User: Which surface does the binder cover on this target, a metazoan EF-hand domain-containing protein?

Target sequence: MAADQESSTAELQRRIKECFDIFDHECNKTIDVREVGTIVRSLNCCPSEGELGDILTEVEEEEPTGYIRFEKFEPVMLRILIERKYRPASEEAILKAFEILDTEKKEYLTVDEVQSFMTEEGEPFTQEEMDEMLSAAVDPDKGSVYYKDYAALMVVDDDTL

Starting binder: RRRYRAFTDEELERLRALPPESRVRAAQENPDYDYEDVVKDFLANRILAQMPYRRYDRRRARQ

The predicted pose of the binder on its target:
């Protein structure tokens, strides 16, 4: 009941501190702003690049220094976790989206098709991001993206809540 | 192939405000509209966001 809520909040705060401390290399309760996305994703959130920008705006100083203070980071991150913001999309939603794009109903997409789809809308992939995706997504024997298998790789387990 | 009406910018903004799972479904429920771009946007954003942590390094590349 009420004690369970207090215990659950304390556990979230502990996890936030643990993840933050990994990147607090100077042991002064700050991290490089470039690590925020990594920490947020380590806490089972999947923000888009635009959503990560919104988080950065909330945690940065009014005049950005390149560093993020734990004092600013923790309350923002705690709210995100309590409100369950930025949850990952389900395997089913991702699979259905691939099926819609596979207009030939061939149950795979070619590398050229995937590259086209990932660069035309949304947050366009850099070449490094595209290469990383394809290294995981392309079937090494057949050279195409069998997206049912790939969609399963993108599943992010929800926490015990 | 069917010819479909493109979504306006306002319609796209409303679709982007939906939770990720709801976005694809909402686009499909508009049969007179071309939802291909909505689906491409969904996939691009979700693949980038849900890739394993160690592969997301736009900001770490400066280190």
């Amino acid at each position: 009941m009420a004690a369970d809520q207090e215990s659950s909040t304390a556990e979230l705060q502990r996890r936030i501190k643990e993840c933050f401390d990994i990147f607090d290399h100077e042991c002064n309760k700050t991290i490089d702003v470039r690590e925020v996305g990594t920490i947020v994703r380590s806490l089972n959130c999947c923000p888009s690049e635009g959503e990560l920008g919104d988080i950065l705006t909330e945690v940065e100083e009014e005049e950005p220094t390149g560093y993020i203070r734990f004092e600013k980071f923790e309350p923002v991150m705690l709210r995100i976790l309590i409100e369950r913001k930025y949850r990952p999309a389900s395997e089913e939603a991702i699979l259905k989206a691939f099926e819609i794009l596979d207009t030939e109903k061939k149950e795979y997409l070619t590398v050229d098709e995937v590259q086209s789809f990932m660069t035309e809308e949304g947050e366009p992939f850099t070449q490094e991001e595209m290469d990383e995706m394809l290294s995981a997504a392309v079937d090494p024997d057949k050279g195409s993206v069998y997206y049912k298998d790939y969609a399963a790789l993108m599943v992010v387990d929800d926490d015990t809540l | 192939r069917r010819r479909y009406r493109a979504f306006t910018d306002e319609e796209l903004e409303r679709l982007r405000a939906l939770p990720p799972e709801s976005r694809v479904r909402a686009a499909q429920e508009n049969p007179d509209y071309d939802y291909e771009d909505v689906v491409k946007d969904f996939l691009a954003n979700r693949i980038l966001a849900q890739m394993p942590y160690r592969r997301y390094d736009r900001r770490r590349a400066r280190q």

Expert: The 63-residue minibinder lays its third helix across a hydrophobic surface that includes target A97, F98, L101, M118, F125 and M154, bordered by glutamates. Its second and fourth helices touch either side. Every structure and binding outcome here is a computational prediction, not a measurement.

User: What does the binder substitution L43I do?

Expert: Computed binding goes down. L43 rests against target A97, F98 and M118, and with isoleucine the binder cannot be placed reliably. Both residues are hydrophobic, so branching next to the backbone may be a poor fit.

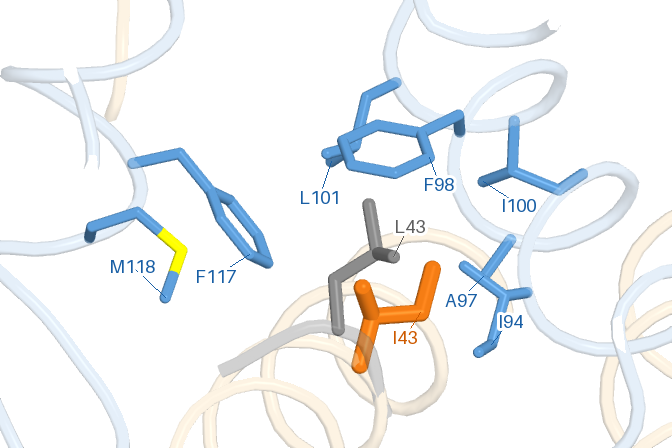
Binder L43I near target A97, F98 and M118, with the old side chain gray, the new one orange and target residues blue. Dashes in these pictures mark polar contacts in a single prediction; some don't hold up in repeat predictions, and the text doesn't count them.

User: And A6P?

Expert: It sends computed binding down and leaves the pose uncertain. Binder A6 lies in a loop without lasting target contact, so the contacts offer no explanation.

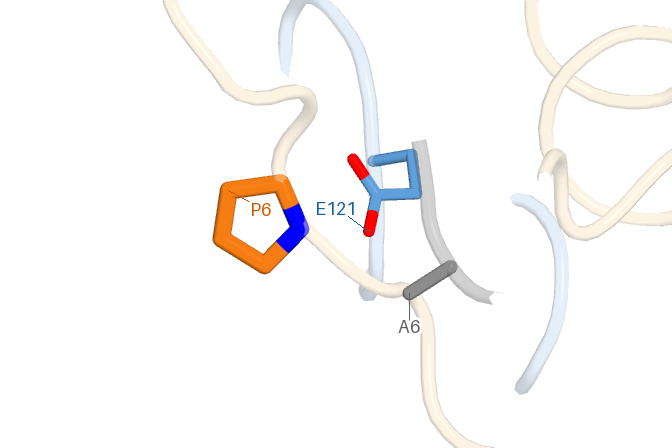
A6P overlaid on the earlier pose, with target E121.

User: How about E36S/Q50R?

Expert: Down goes computed binding, with no dependable pose. Binder E36 only grazes target L101, while Q50 hydrogen-bonds to the backbone of target A89 and M154. Arginine may be too long for those bonds, though this step does not separate the substitutions.

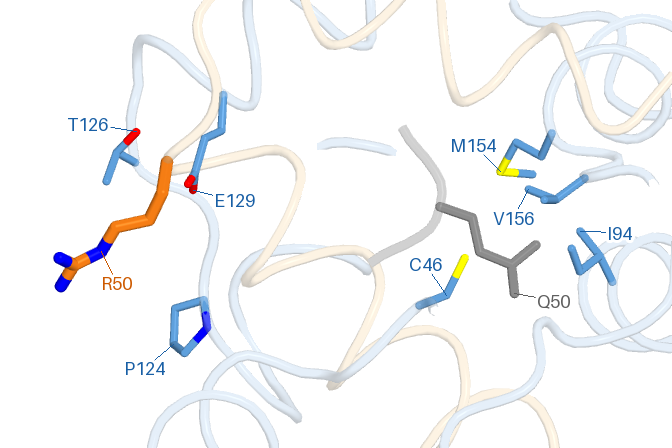
Q50R overlaid on the earlier pose, near target C46, I94 and M154.

User: What happens with V39E/Q50E?

Expert: Computed binding goes down, and no clear pose emerges. Binder V39 meets target A97, I100 and L101, an oily setting for a charge. Glutamate at binder position 50 also lacks the amide that donates hydrogen bonds to backbone carbonyls. Either could be responsible.

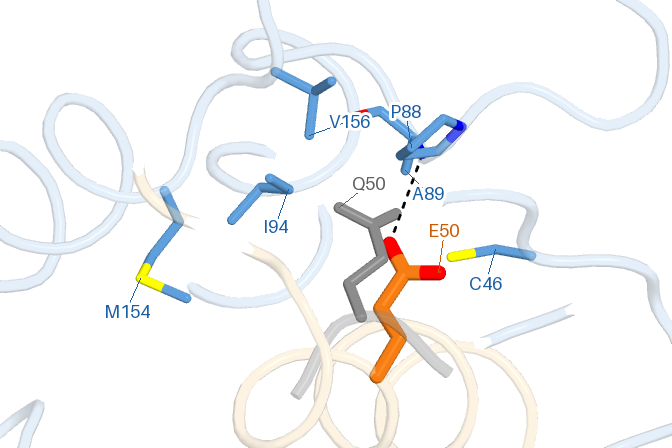
Q50E near target P88, A89 and M154.

User: And E36S/F42M?

Expert: Computed binding goes up, making this the baseline. Binder S36 still skims target L101, and M42 keeps phenylalanine's contacts with target A93 and A97 but releases A89. The pose shifts: binder V24 and A27 reach target K96 and I100, and binder K40 trades a salt bridge with target E120 for a hydrogen bond to the E121 backbone. Flexible methionine may ease this shift, but the credit belongs to the pair.

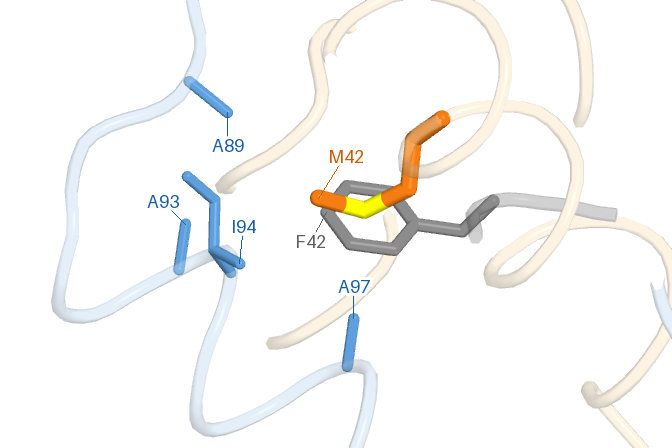
F42M beside target A89, A93 and A97.

User: What about P20E?

Expert: Computed binding goes down sharply, without a trustworthy pose. Binder P20 leans on target A89, and a charged, flexible side chain probably replaces that compact nonpolar contact poorly.

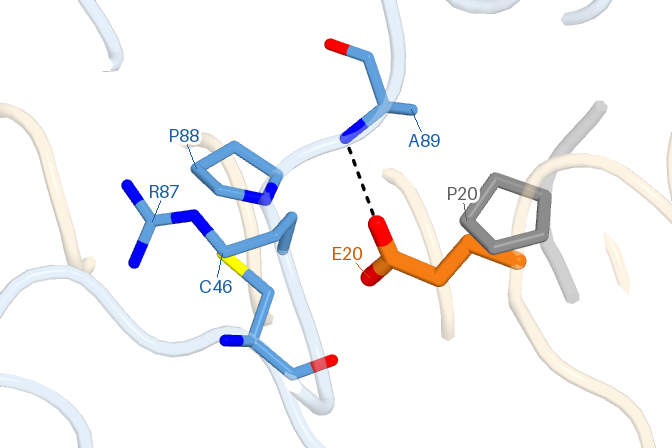
P20E near target P88 and A89.

User: How does L43E/N45Y fare?

Expert: It takes computed binding far down. Binder L43 now sits against target I94, A97 and F98, whereas E43 holds no stable contact. In a different pose, binder position 45 leaves target P47 and S48 for L101, F117, M118 and E121. The hydrophobic patch plausibly rejects the charge and takes the tyrosine ring instead.

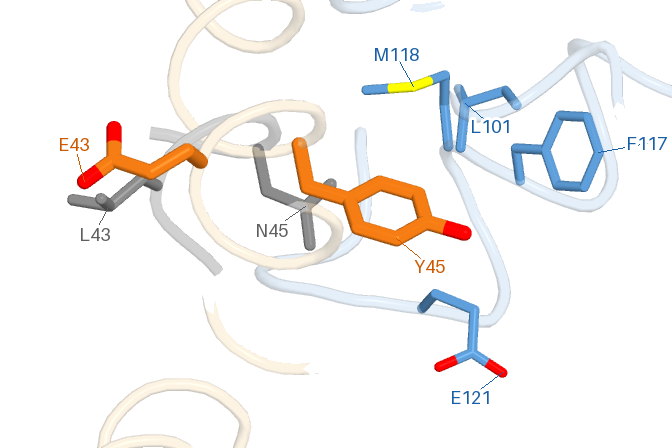
N45Y/L43E near target L101, F117 and M118, with the old binder overlaid on the new pose.

User: And R55K/R58E?

Expert: With these, computed binding goes down. Binder position 55 swaps a faint touch on target T38 for one on E129. Binder R58 forms a salt bridge with target E129, whereas E58 sits near the like-charged target E128, so repulsion is a likely contributor.

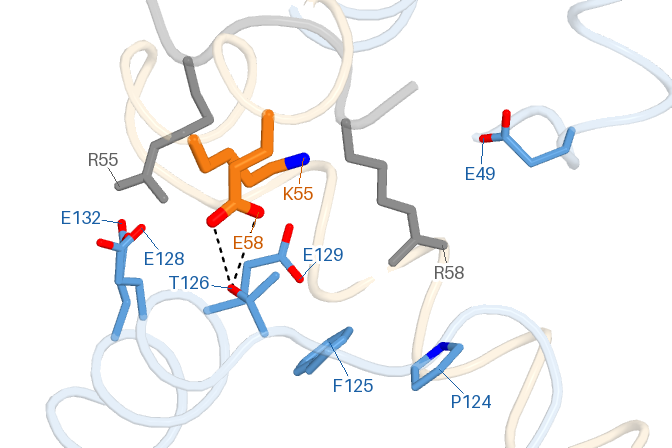
R58E/R55K near target E128, E129 and E132.

User: What comes of Q28R/L43F?

Expert: Computed binding goes a long way down, and the placement is unreliable. Binder Q28 brushes target K96, which could repel arginine. Phenylalanine may also be too bulky for leucine's place against target I94, A97 and F98.

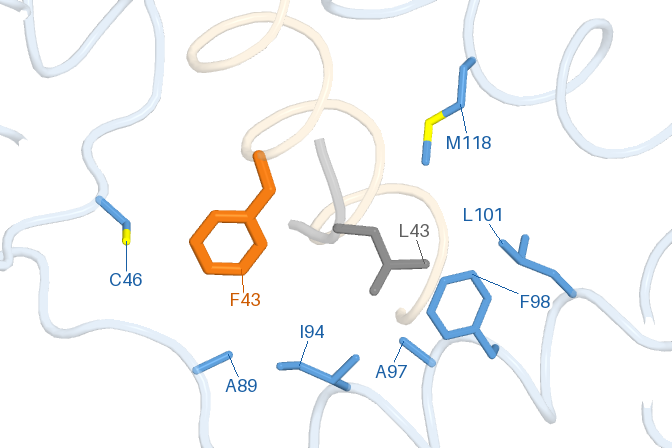
L43F overlaid on the earlier pose, near target I94, A97 and F98.

User: And R60N?

Expert: Computed binding goes down steeply, with no settled pose. Binder R60 makes only glancing contact with target R34, too little to explain this. Losing a positive charge near an acidic target may matter.

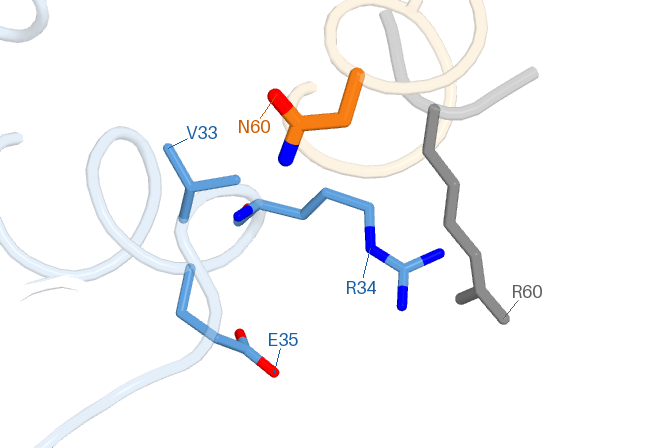
R60N near target R34 and E35.

User: What does L43Q/R46F do?

Expert: It moves computed binding down. Binder L43 contacts target I94, A97 and F98, while binder R46 lies along target P88, I94 and M154 and pairs with D158. In a different pose, Q43 hydrogen-bonds to the target backbone at M118, E121 and E123, and F46 meets target F125, E132 and M133. These new contacts apparently do not replace the old anchors.

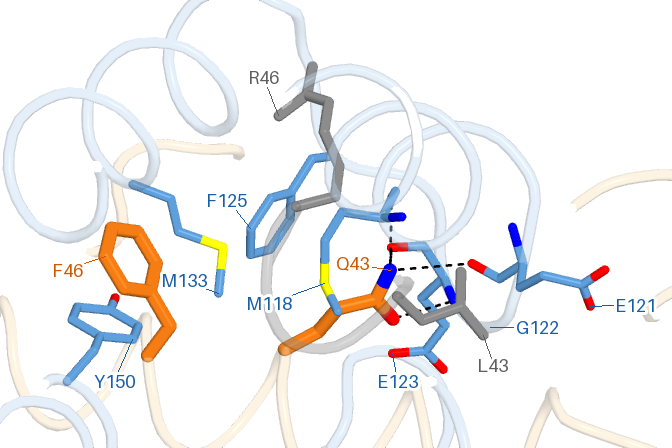
R46F/L43Q near target M118, F125 and M133, with the old binder overlaid on the new pose.

User: How about S36I/P52Y/R55Y?

Expert: Computed binding goes far down, and the pose is unresolved. The three original residues lightly touch target L101, E132 and T38, respectively. Added bulk or lost charge could matter, but such slight contacts identify no cause.

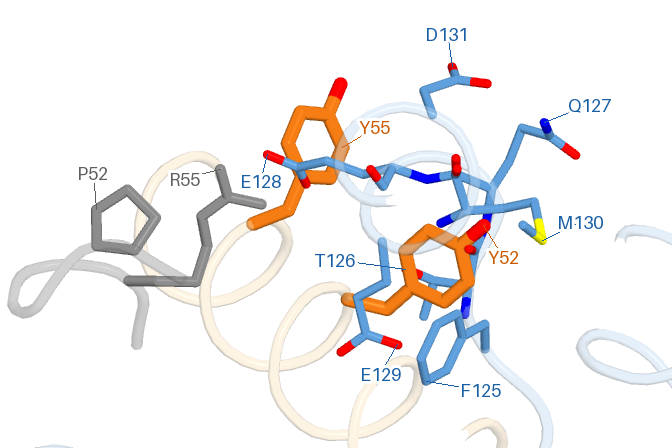
P52Y/R55Y overlaid on the earlier pose, near target E128, E129 and D131.

User: And V24D?

Expert: Aspartate drives computed binding down heavily, leaving no credible pose. Binder V24 nestles against target K96 and A97. Despite the lysine's charge, this spot seems to want nonpolar contact, perhaps with its hydrocarbon stem.

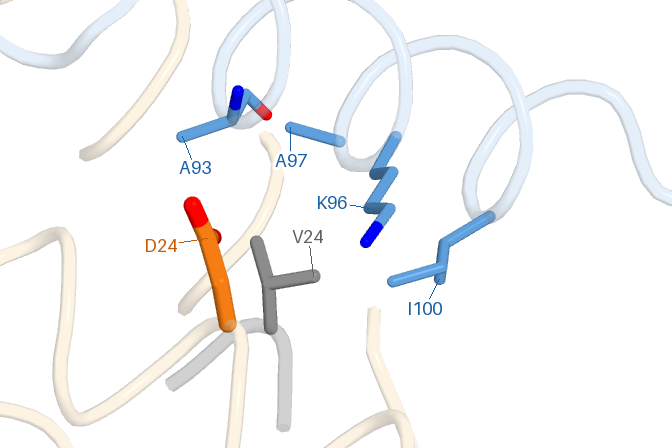
V24D overlaid on the earlier pose, beside target K96 and A97.

User: What about K40S?

Expert: Computed binding goes up, and K40S joins the baseline. The lysine touches target L101 and hydrogen-bonds to the E121 backbone. Serine instead meets target F117, and binder D37 gains a hydrogen bond to the backbone of target G122. A smaller side chain may let the helix seat better, even though binder R59 loses a salt bridge with target E49.

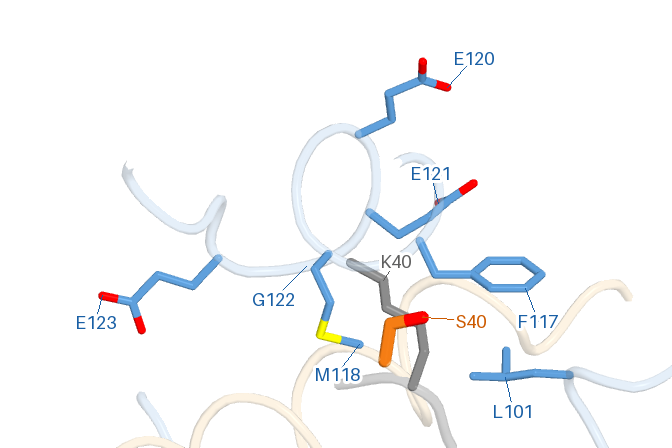
K40S near target L101, F117 and E121.

User: And F7L/Q28E/V39I?

Expert: Up goes computed binding, so all three enter the baseline. Binder position 7 has no lasting target contact either way, and E28 grazes target I100 as well as K96. Binder I39 keeps valine's partners, target A97, I100 and L101, and its extra carbon may fill that space better. The bridge from binder R59 to target E49 returns. No one substitution can be credited.

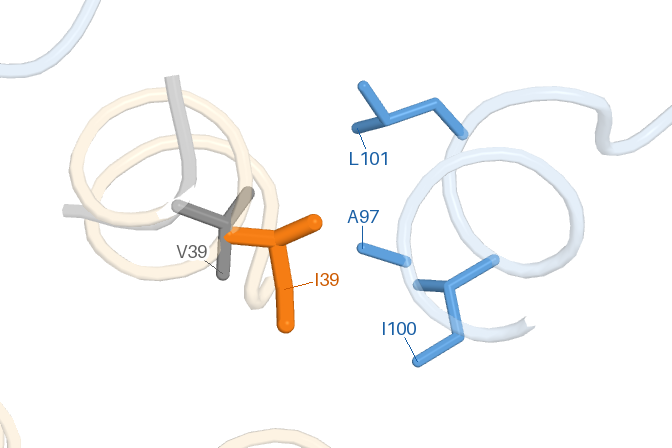
V39I against target A97, I100 and L101.

User: What happens with N45P?

Expert: Computed binding goes down markedly. Binder N45 touches target C46 and S48, while proline keeps no consistent contact. The pose shifts, and binder M42 loses target A93. Proline lacks a backbone NH and probably distorts this central helix.

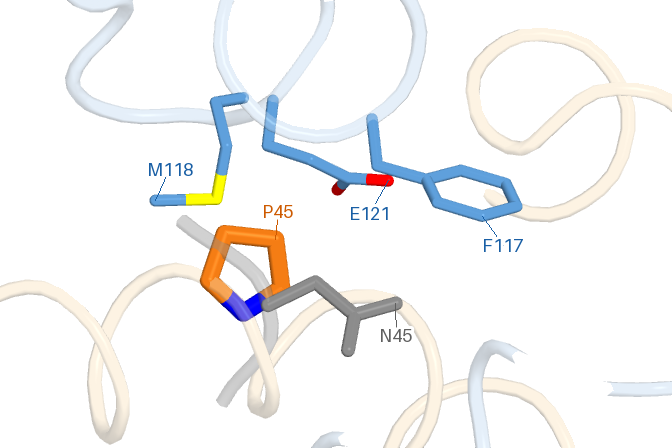
N45P with target F117, M118 and E121, the old binder overlaid on the new pose.

User: How does R2Q/E21A/R54Y fare?

Expert: Together they pull computed binding far down. Binder position 2 stays off the interface. Binder E21 hydrogen-bonds to the backbone of target S90, and binder R54 forms a salt bridge with target E132. Neither replacement holds a target contact, so both losses may contribute.

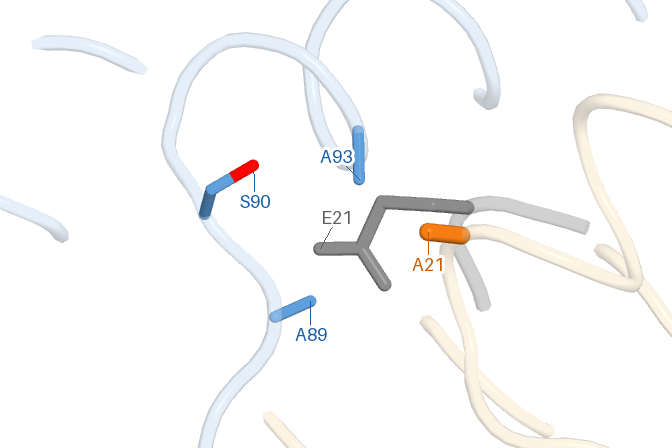
E21A near target A89, S90 and A93.

User: And V24N?

Expert: Computed binding goes down a great deal, with no convincing pose. Asparagine is neutral, so aspartate's charge is probably not the whole problem. Both are polar and weak helix formers, replacing valine's nonpolar contact with target K96 and A97.

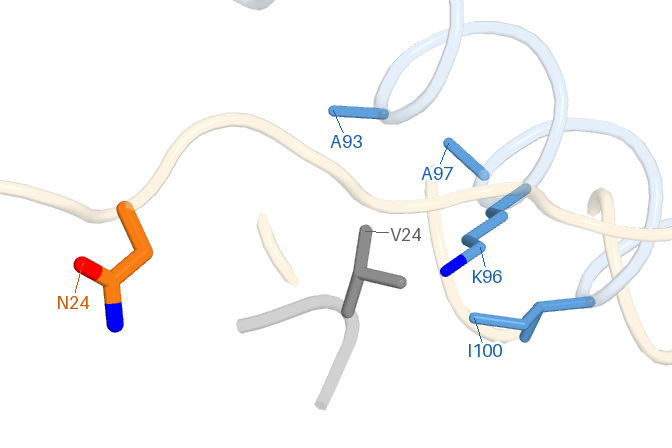
V24N overlaid on the earlier pose, beside target K96 and A97.

User: What about E28L/I39E/M42I?

Expert: Computed binding goes down substantially, and the pose is indeterminate. Binder E28 only skims target K96 and I100, but I39E brings a charge to target A97, I100 and L101, and M42I puts a stiffer, branched residue against target A93 and A97. The charge is a likely suspect, though it is never tested alone.

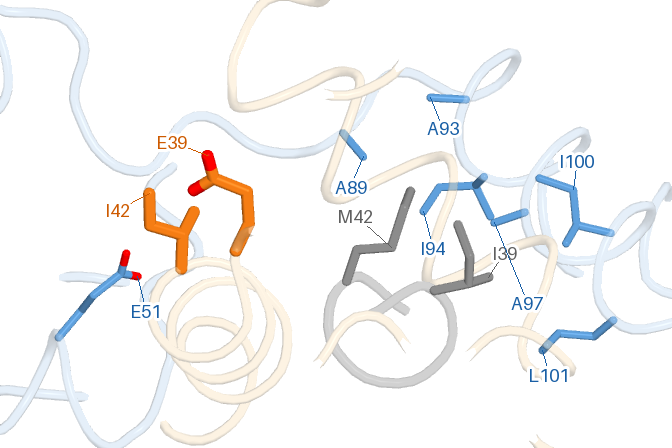
I39E/M42I overlaid on the earlier pose, near target A93, A97, I100 and L101.

User: Which design is best overall?

Expert: The one carrying F7L/Q28E/E36S/V39I/K40S/F42M. Its computed binding is far above the start's, and its interface is predicted with confidence.

Final binder: RRRYRALTDEELERLRALPPESRVRAAEENPDYDYSDVISDMLANRILAQMPYRRYDRRRARQ

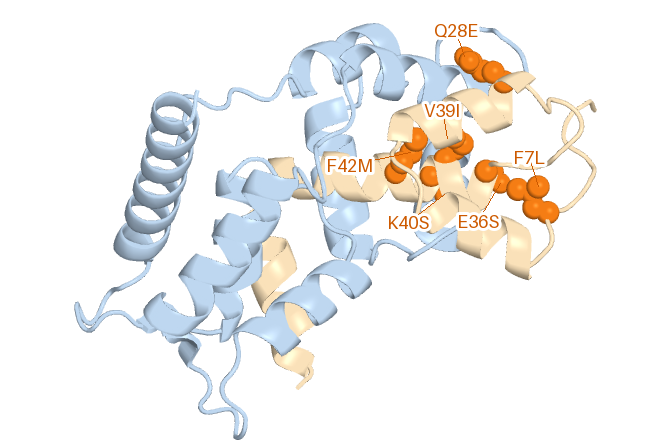
The final complex, with the target pale blue, the binder pale orange and side chains that differ from the start as orange spheres.

User: What does this target want from a binder?

Expert: The predictions favor a hydrophobic face on the binder's third helix: I39 against target A97, I100 and L101, M42 against A93 and A97, L43 against I94, A97 and F98, and I47, never varied, against F125, M133, Y150 and M154. They prefer serine to lysine at binder position 40. Nonpolar P20 and V24 and hydrogen-bonding E21 support the second helix, while R46 and Q50 meet target M154. Binder R54, R59 and R60 form salt bridges with the acidic rim at target E132, E129 and E49.

They disfavor polar residues at binder position 24, glutamate at 20, proline at 6 or 45, and replacing L43 or R60. With less certainty, since these come in combinations, they also argue against a charge at binder position 39 or 50 and an acidic residue at 58.